The starting design is a 94-residue minibinder that lays its second helix across a YbgC/FadM family acyl-CoA thioesterase from Gammaproteobacteria. Every structure here is a prediction, and each binding outcome is computed from those models rather than measured.

Target sequence: MSTGPEASPHCSRIKVRGYHLDLYGHVNNARYLEFLEEARWAWFESGGELDRLAQRGLGFAIVRIDISYRRPAFMGEELEIRTALARIGRASGTLRQEVVLAPEPAVRIAGADVTFCITDIAGGRALAFDAGLLTLLGLPPAADGRRSDADDAGA

Starting design: GFYPNFAEFEKFGPAYNELIIFVINLFAMIKSEGKDLSEEEIEELVDKRIEKFVEELKNSEDEELREVAEENEEELKEVIKEAFEEKYEKYLNQ

Predicted starting complex, target first:
């Protein structure tokens, strides 16, 4: 039983082309990071978040990508990149991204937890997710209640 | 306001963050999958996803989430849908 992001993921698609492949005829591992990045851009572009952040001199920064490769992808396969918000913490958030075969989504190609923060582009400093920053991201102020079990470690 | 009023979610206490994350993800999903759908098809998809989400909360391993969902099932569905619709309306008017 899961209430997680898999229930309602943002989806984008990409077809494997020859220039994605390594010497062995399957998608190079580094290409998956590029696929994941393109999917994150697609998520952010239509919501206006990028523009609002940019007007304030702020931008997204990726802090960590924890990726697992399950099955190679080959020339001509159509991939579906699924992206969902998994957690919002005090100074970072986590997106869960999954790469599956578009015609057979039960076939998992790769999966990743992607931790991001918001930085002052000029200074590079990560910002706390206070009410002002959450508003720029289109999120409500955090309630006084508990978030995820991961946040309870600091209590 | 400029963004959805999530204040109604506060009364659901332990589920507050889960509801917010769900609405954000639902909105993102509709932006990706709803491009070629009519408004009626989008509403049906949204209703189906909300029903599935509330059912998943009722079966959650977290007892507090289960209790909130069992005690407030219909109100949760209504409040979630209102929050989604408010965010989607603002998106369409951008």
């Amino acid at each position: 039983m899961s209430t997680g992001p898999e229930a309602s993921p943002h989806c984008s698609r990409i077809k494997v082309r020859g220039y994605h492949l390594d010497l062995y005829g399957h998608v190079n591992n580094a290409r998956y990071l590029e696929f994941l990045e393109e999917a994150r851009w697609a998520w952010f572009e239509s919501g206006g978040e990028l523009d609002r952040l940019a007007q304030r001199g702020l931008g997204f920064a990726i802090v960590r990508i924890d990726i697992s490769y399950r099955r190679p992808a080959f020339m001509g396969e159509e991939l579906e990149i699924r992206t969902a918000l998994a957690r919002i913490g005090r100074a970072s958030g986590t997106l869960r991204q999954e790469v599956v075969l578009a015609p057979e989504p039960a076939v998992r190609i790769a999966g990743a937890d992607v931790t991001f923060c918001i930085t002052d582009i000029a200074g590079g400093r990560a910002l706390a997710f206070d009410a002002g920053l959450l508003t720029l991201l289109g999120l409500p102020p955090a309630a006084d209640g508990r978030r995820s079990d991961a946040d309870d470690a600091g209590a | 306001g400029f963004y959805p009023n999530f204040a109604e979610f506060e009364k659901f206490g332990p589920a507050y963050n889960e509801l917010i994350i769900f609405v954000i993800n639902l909105f993102a999903m509709i932006k990706s999958e709803g491009k070629d759908l009519s408004e009626e098809e989008i509403e049906e998809l949204v209703d189906k996803r909300i029903e599935k989400f509330v059912e998943e909360l009722k079966n959650s391993e977290d007892e507090e989430l289960r209790e909130v969902a069992e005690e407030n099932e219909e109100e949760l569905k209504e409040v979630i849908k209102e929050a989604f619709e408010e965010k989607y309306e603002k998106y369409l008017n951008q």

At one end, binder Y3, F6 and I20 gather around target P140. In the middle, binder I21, I24 and N25 meet target L85, while binder A28 faces target H10 and W43. At the far end, binder S32 and E33 reach target C11. Each variant is built on the best design so far, which I'll call the working design.

The first variant changes I to M at position 24 and S to E at 32. I24 packs against target L85 and L139, and S32 hydrogen-bonds to the target's C11 backbone. Against the working design, predicted binding is far weaker. No reliable pose emerges. A larger, charged side chain may fit poorly at 32, though methionine could be responsible too.

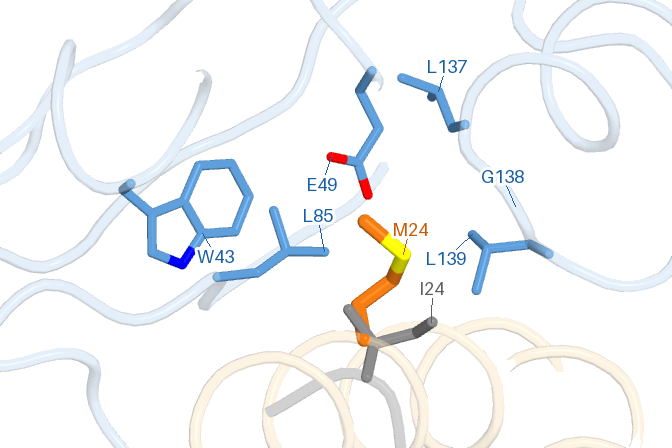
I to M at position 24 near target W43, L85 and L139, with the old side chain gray, the new one orange and target residues blue. In every panel, a dashed line is a polar contact in that particular model; a bond that most other predictions lack is treated as absent in the text.

Next come N to L at position 25 and L to Q at 57. N25 rests on target A84 and L85 and hydrogen-bonds to the latter's backbone, while L57 has no consistent contact. Predicted binding worsens sharply, and the binder finds no settled placement. Leucine cannot make that hydrogen bond, and glutamine might separately disturb the binder's own packing.

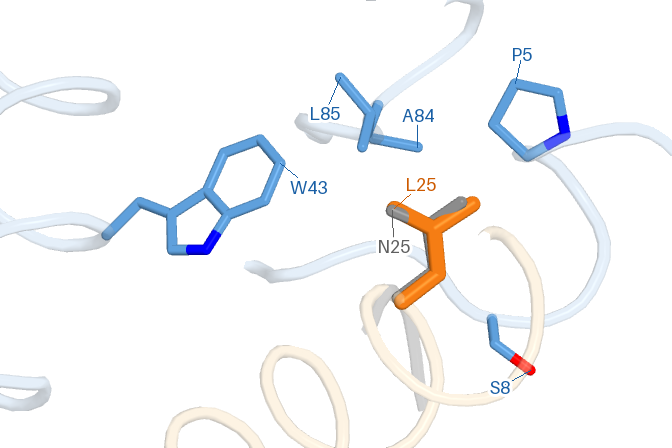
N to L at position 25, overlaid on the earlier pose, near target A84 and L85.

F to T at position 22 and N to V at 59 replace a residue grazing target S8 and one with no regular contact. The pair leaves the modelled complex about as stable as before. The pose shifts, and neither new residue engages the target steadily, suggesting that these positions contribute little here. The working design stays.

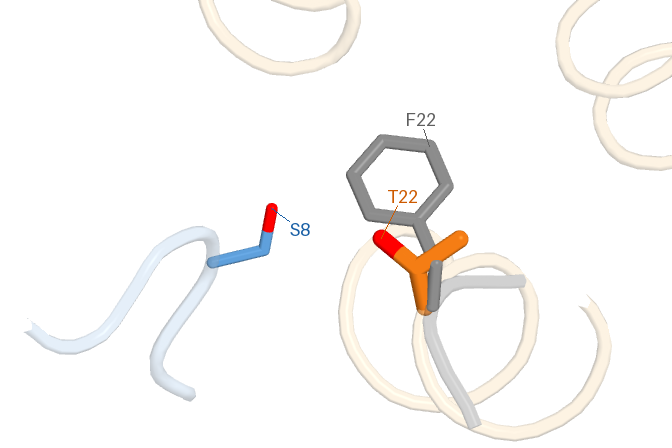
F to T at position 22, beside target S8.

Another variant combines N to R at position 25, S to L at 32 and R to T at 49. N25 and S32 bond to the target backbone, and binder R49 brushes target S8. The prediction is that these mutations render the binder much less potent. It has no dependable pose, perhaps because both backbone-binding residues give way to bulkier ones.

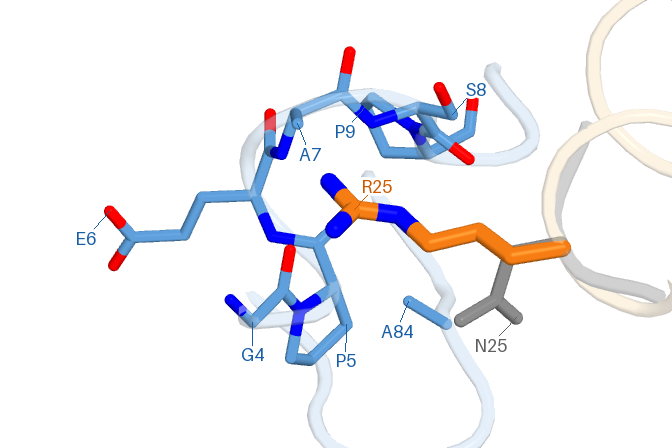
N to R at position 25, overlaid on the earlier pose, near target S8, P9 and A84.

Then we have I to Q at position 21, F to H at 22 and F to A at 53. I21 packs against target L85, F22 skims target S8, and F53 makes no lasting contact. Computationally, this binder compares very unfavorably with the working design. Its placement is unresolved. Removing three hydrophobic side chains could weaken both the interface and the binder's core.

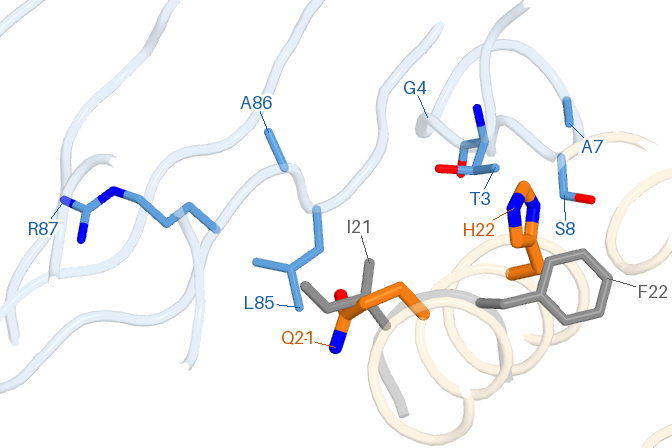
I to Q at position 21 and F to H at 22, overlaid on the earlier pose, near target S8 and L85.

N to Y at position 17, S to N at 32 and N to Y at 59 arrive together. Of the old residues, only S32 is well engaged, on target H10 and C11, though N17 grazes target R147. I'd call the set a loser for predicted binding. With no trustworthy pose I can't assign blame, although asparagine may be too big at 32.

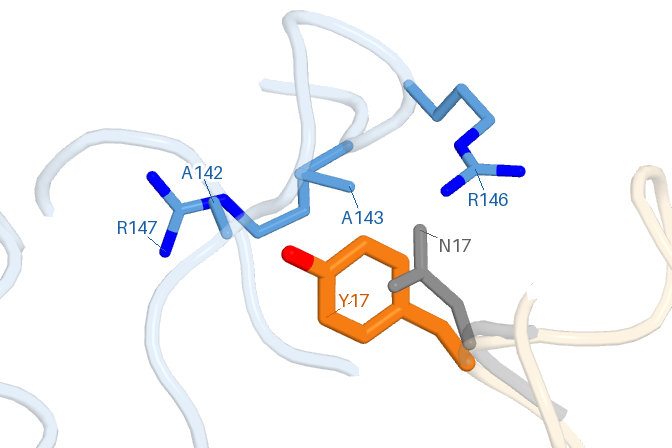
N to Y at position 17, near target A143, R146 and R147.

Now take A to H at position 28 and M to F at 29. A28 touches target H10 and W43, and M29 lies on target S8 and P9. Relative to the working design, modelled binding is far stronger, and both mutations are carried forward.

H28 keeps the packing and adds hydrogen bonds to the target's W43 backbone, S46 and E49, while F29 covers the same residues as methionine. Hydrogen bonds from binder Y16 and K31 disappear. Histidine, able to both donate and accept, plausibly reaches polar partners that alanine leaves unused, but the two mutations share the credit.

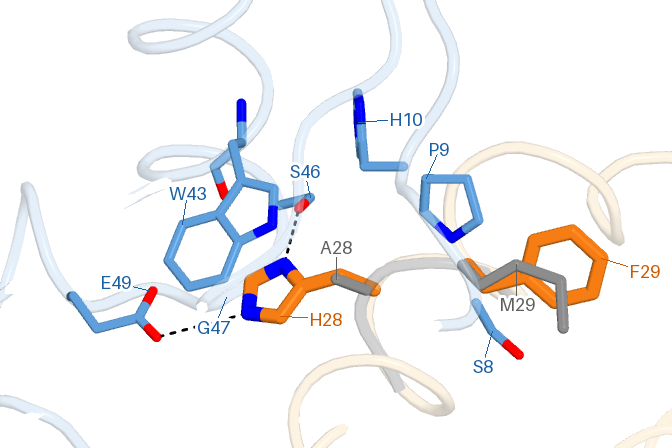
A to H at position 28 and M to F at 29, near target S8, P9, W43, S46 and E49.

The following variant makes N to S at position 17, at the fringe by target R147, and H to T at 28, within that hydrogen-bond network. Binding is predicted to worsen greatly. No convincing pose remains, and I suspect threonine is too short to reach histidine's partners.

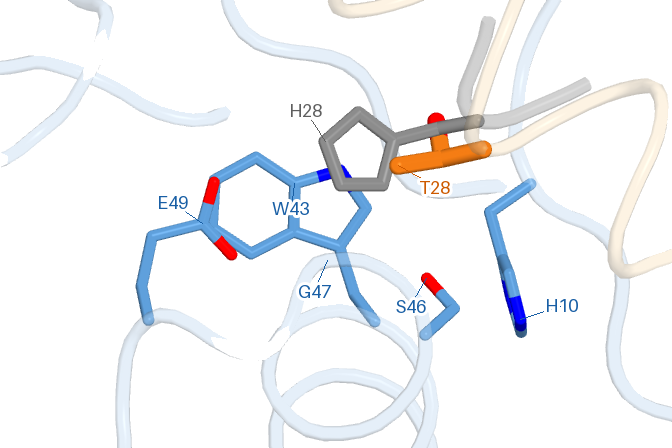
H to T at position 28, near target W43, S46 and E49.

E to Y at position 18 and F to E at 29 replace a residue without steady contacts and the ring on target S8 and P9. In the model, this destabilizes the complex. Y18 finds no regular partner, binder E29 retains only target P9, and H28 loses its bond to target E49. A carboxylate is probably a poor cover for this patch.

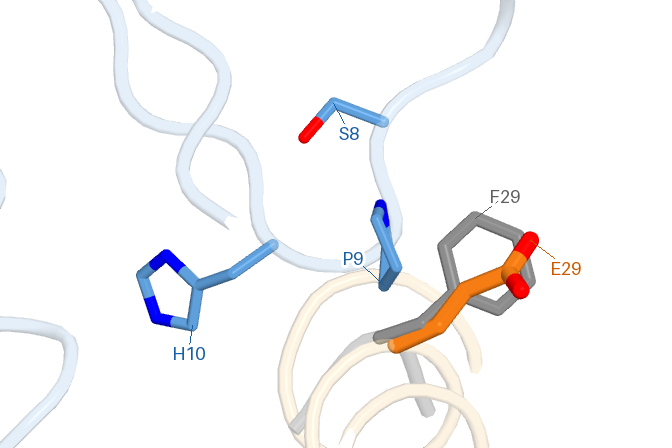
F to E at position 29, near target S8, P9 and H10.

Next are E to Y at position 10, E to T at 33 and Y to F at 91. Binder E10 grazes target R146, E33 touches target C11 and now forms a salt bridge with target R13, and Y91 has no stable contact. Going by the prediction, these may leave the binder less potent. Y10 gains target A143 and F91 brushes target S46, but T33 only skims C11, and binder F2 leaves target R52. The lost salt bridge is a likely cost.

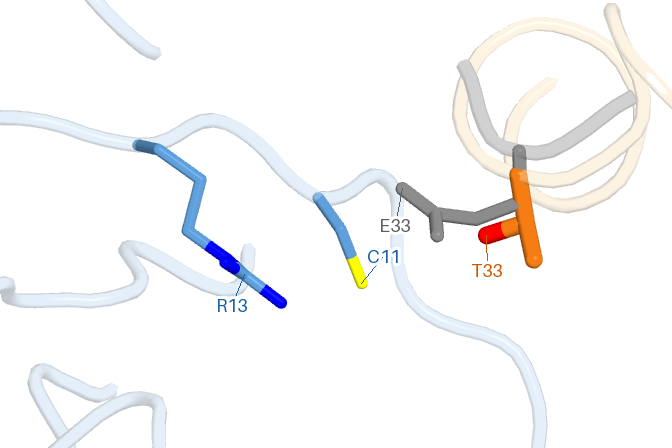
E to T at position 33, beside target C11 and R13.

I to L at position 24 and S to A at 32 alter contacts with target W43, L85 and L139, and with target H10 and C11, respectively. Computationally, this binder performs comparably to the working design, which is retained. L24 keeps only L139 and A32 only H10, but new contacts elsewhere, including a hydrogen bond from H28 to the target's G47 backbone, may compensate. Serine's hydrogen bond thus looks dispensable here, so small size may matter more at 32.

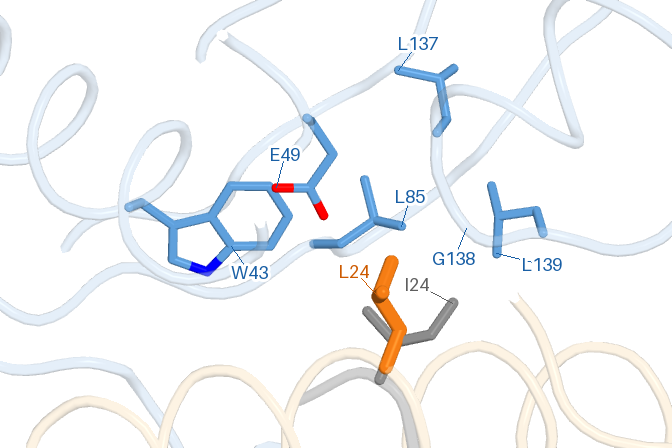
I to L at position 24, near target W43, L85 and L139.

Consider F to Y at position 2, I to M at 20 and E to D at 56. F2 touches target R52, and I20 target P140. Binder E56 contacts target P5 and E6, bonding to the E6 backbone but sitting near its negative charge. I'd call this a predicted winner, and all three mutations join the working design. Y2 adds target T135 and L136, M20 adds target L139, and D56 withdraws. Broader packing and less repulsion could both contribute.

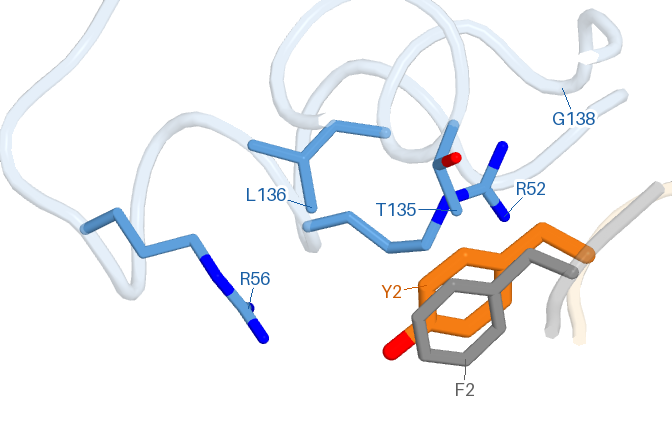
F to Y at position 2, near target R52, T135 and L136.

N to Y at position 17 is now paired with N to M at 25. N17 brushes target R146 and R147, and N25 still bonds to the target's L85 backbone. Compared with the working design, expected binding is much weaker, with no well-defined pose. Leucine, arginine and methionine at 25 have all accompanied steep losses, which points to the compact amide, although none was tested alone.

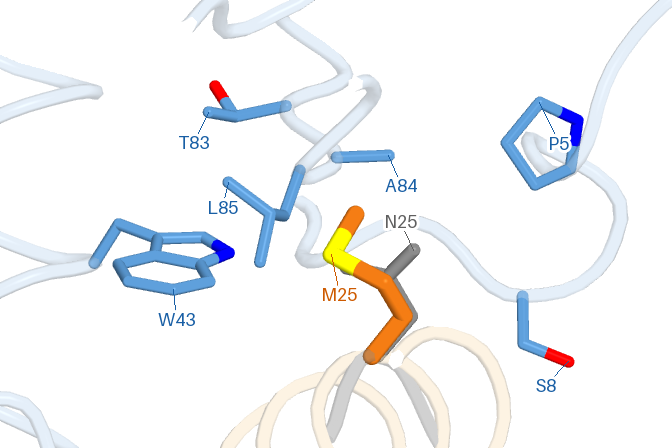
N to M at position 25, overlaid on the earlier pose, near target A84 and L85.

Another variant couples F to S at position 6, whose ring lies on target P140, with H to T at 28, the bonding partner of target W43, S46 and E49. Computed binding drops steeply. The pose shifts, and binder S6 barely reaches target P141. T28 still packs on target H10 and W43 but makes none of histidine's hydrogen bonds, supporting their importance, though the missing ring may also hurt.

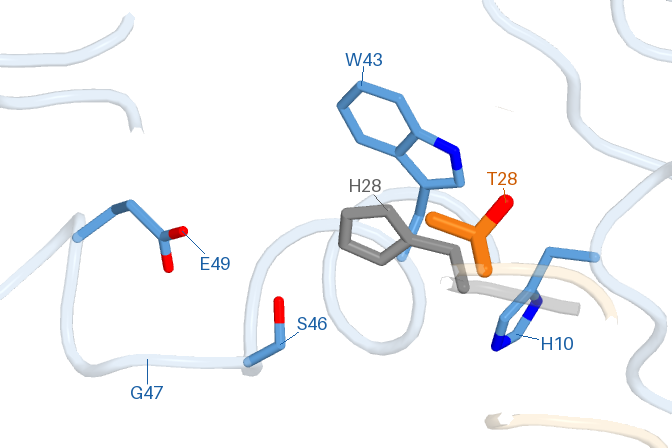
H to T at position 28, beside target H10, W43, S46 and E49.

Then come F to H at position 6, I to A at 21 and E to D at 33. The old residues contact target P140, target P5 and L85, and target C11 and R13, respectively. The predicted effect is a badly destabilized complex, with no credible pose. Reduced hydrophobic contact and a shorter reach toward R13 are both plausible causes.

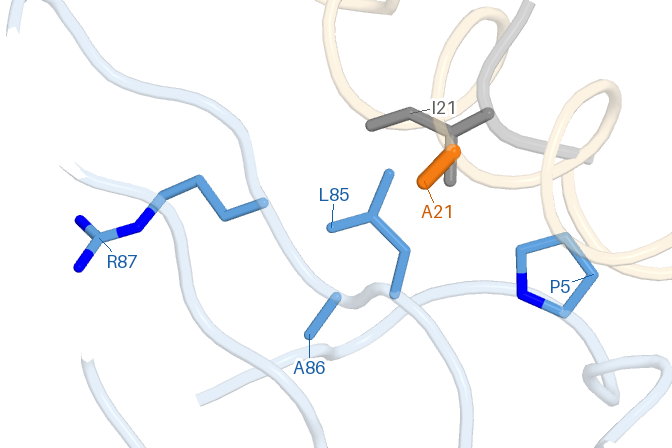
I to A at position 21, near target P5 and L85.

F to Y at position 6 and K to R at 31 change residues resting on target P140 and S46, respectively. The models suggest these may make the binder more potent, and both are kept. Y6 stays on P140, and R31 adds a hydrogen bond to the S46 backbone, a natural role for a guanidinium group. Binder F27 and Y91 pick up target G47, while I21 loses target L85 and H28 loses target H10. The new bond may help, but neither mutation is isolated.

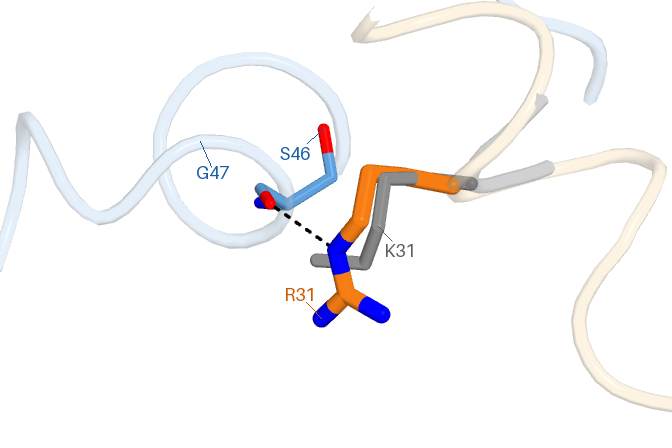
K to R at position 31, beside target S46 and G47.

That variant is the best overall, with a confidently modelled interface and far better predicted binding than the start. It carries Y2, Y6, M20, H28, F29, R31 and D56.

Final design: GYYPNYAEFEKFGPAYNELMIFVINLFHFIRSEGKDLSEEEIEELVDKRIEKFVEDLKNSEDEELREVAEENEEELKEVIKEAFEEKYEKYLNQ

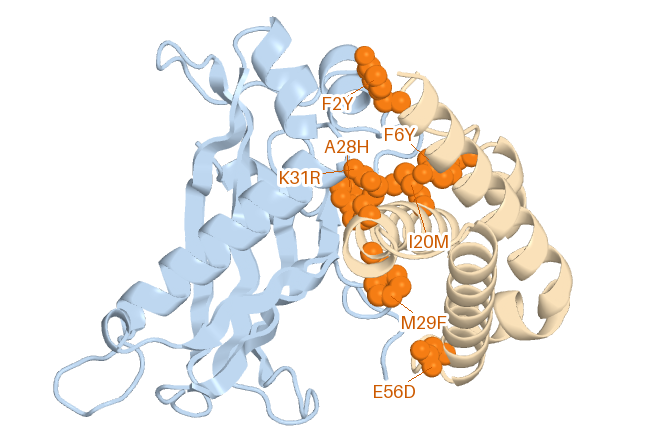
The final complex, with the target pale blue, the binder pale orange and side chains that differ from the start as orange spheres.

For this target, the predictions favor a helix with well-placed polar groups amid hydrophobic packing. The best-supported choices are binder H28, bonding to target W43, S46 and E49, and binder N25, bonding to the target's L85 backbone. They also favor a small residue at 32, glutamate at 33 for target R13, and possibly arginine at 31 for target S46.

Around these, the models prefer aromatic rings at binder positions 2, 6 and 29, against target L136, P140 and P9 respectively, and aliphatic side chains at 20, 21 and 24 near target L85 and L139. They disfavor threonine at 28, replacing N25, enlarging 32, an acid at 29, shortening 33, and small or polar residues at 6 and 21. Because the mutations always came in groups, each of these preferences remains an inference.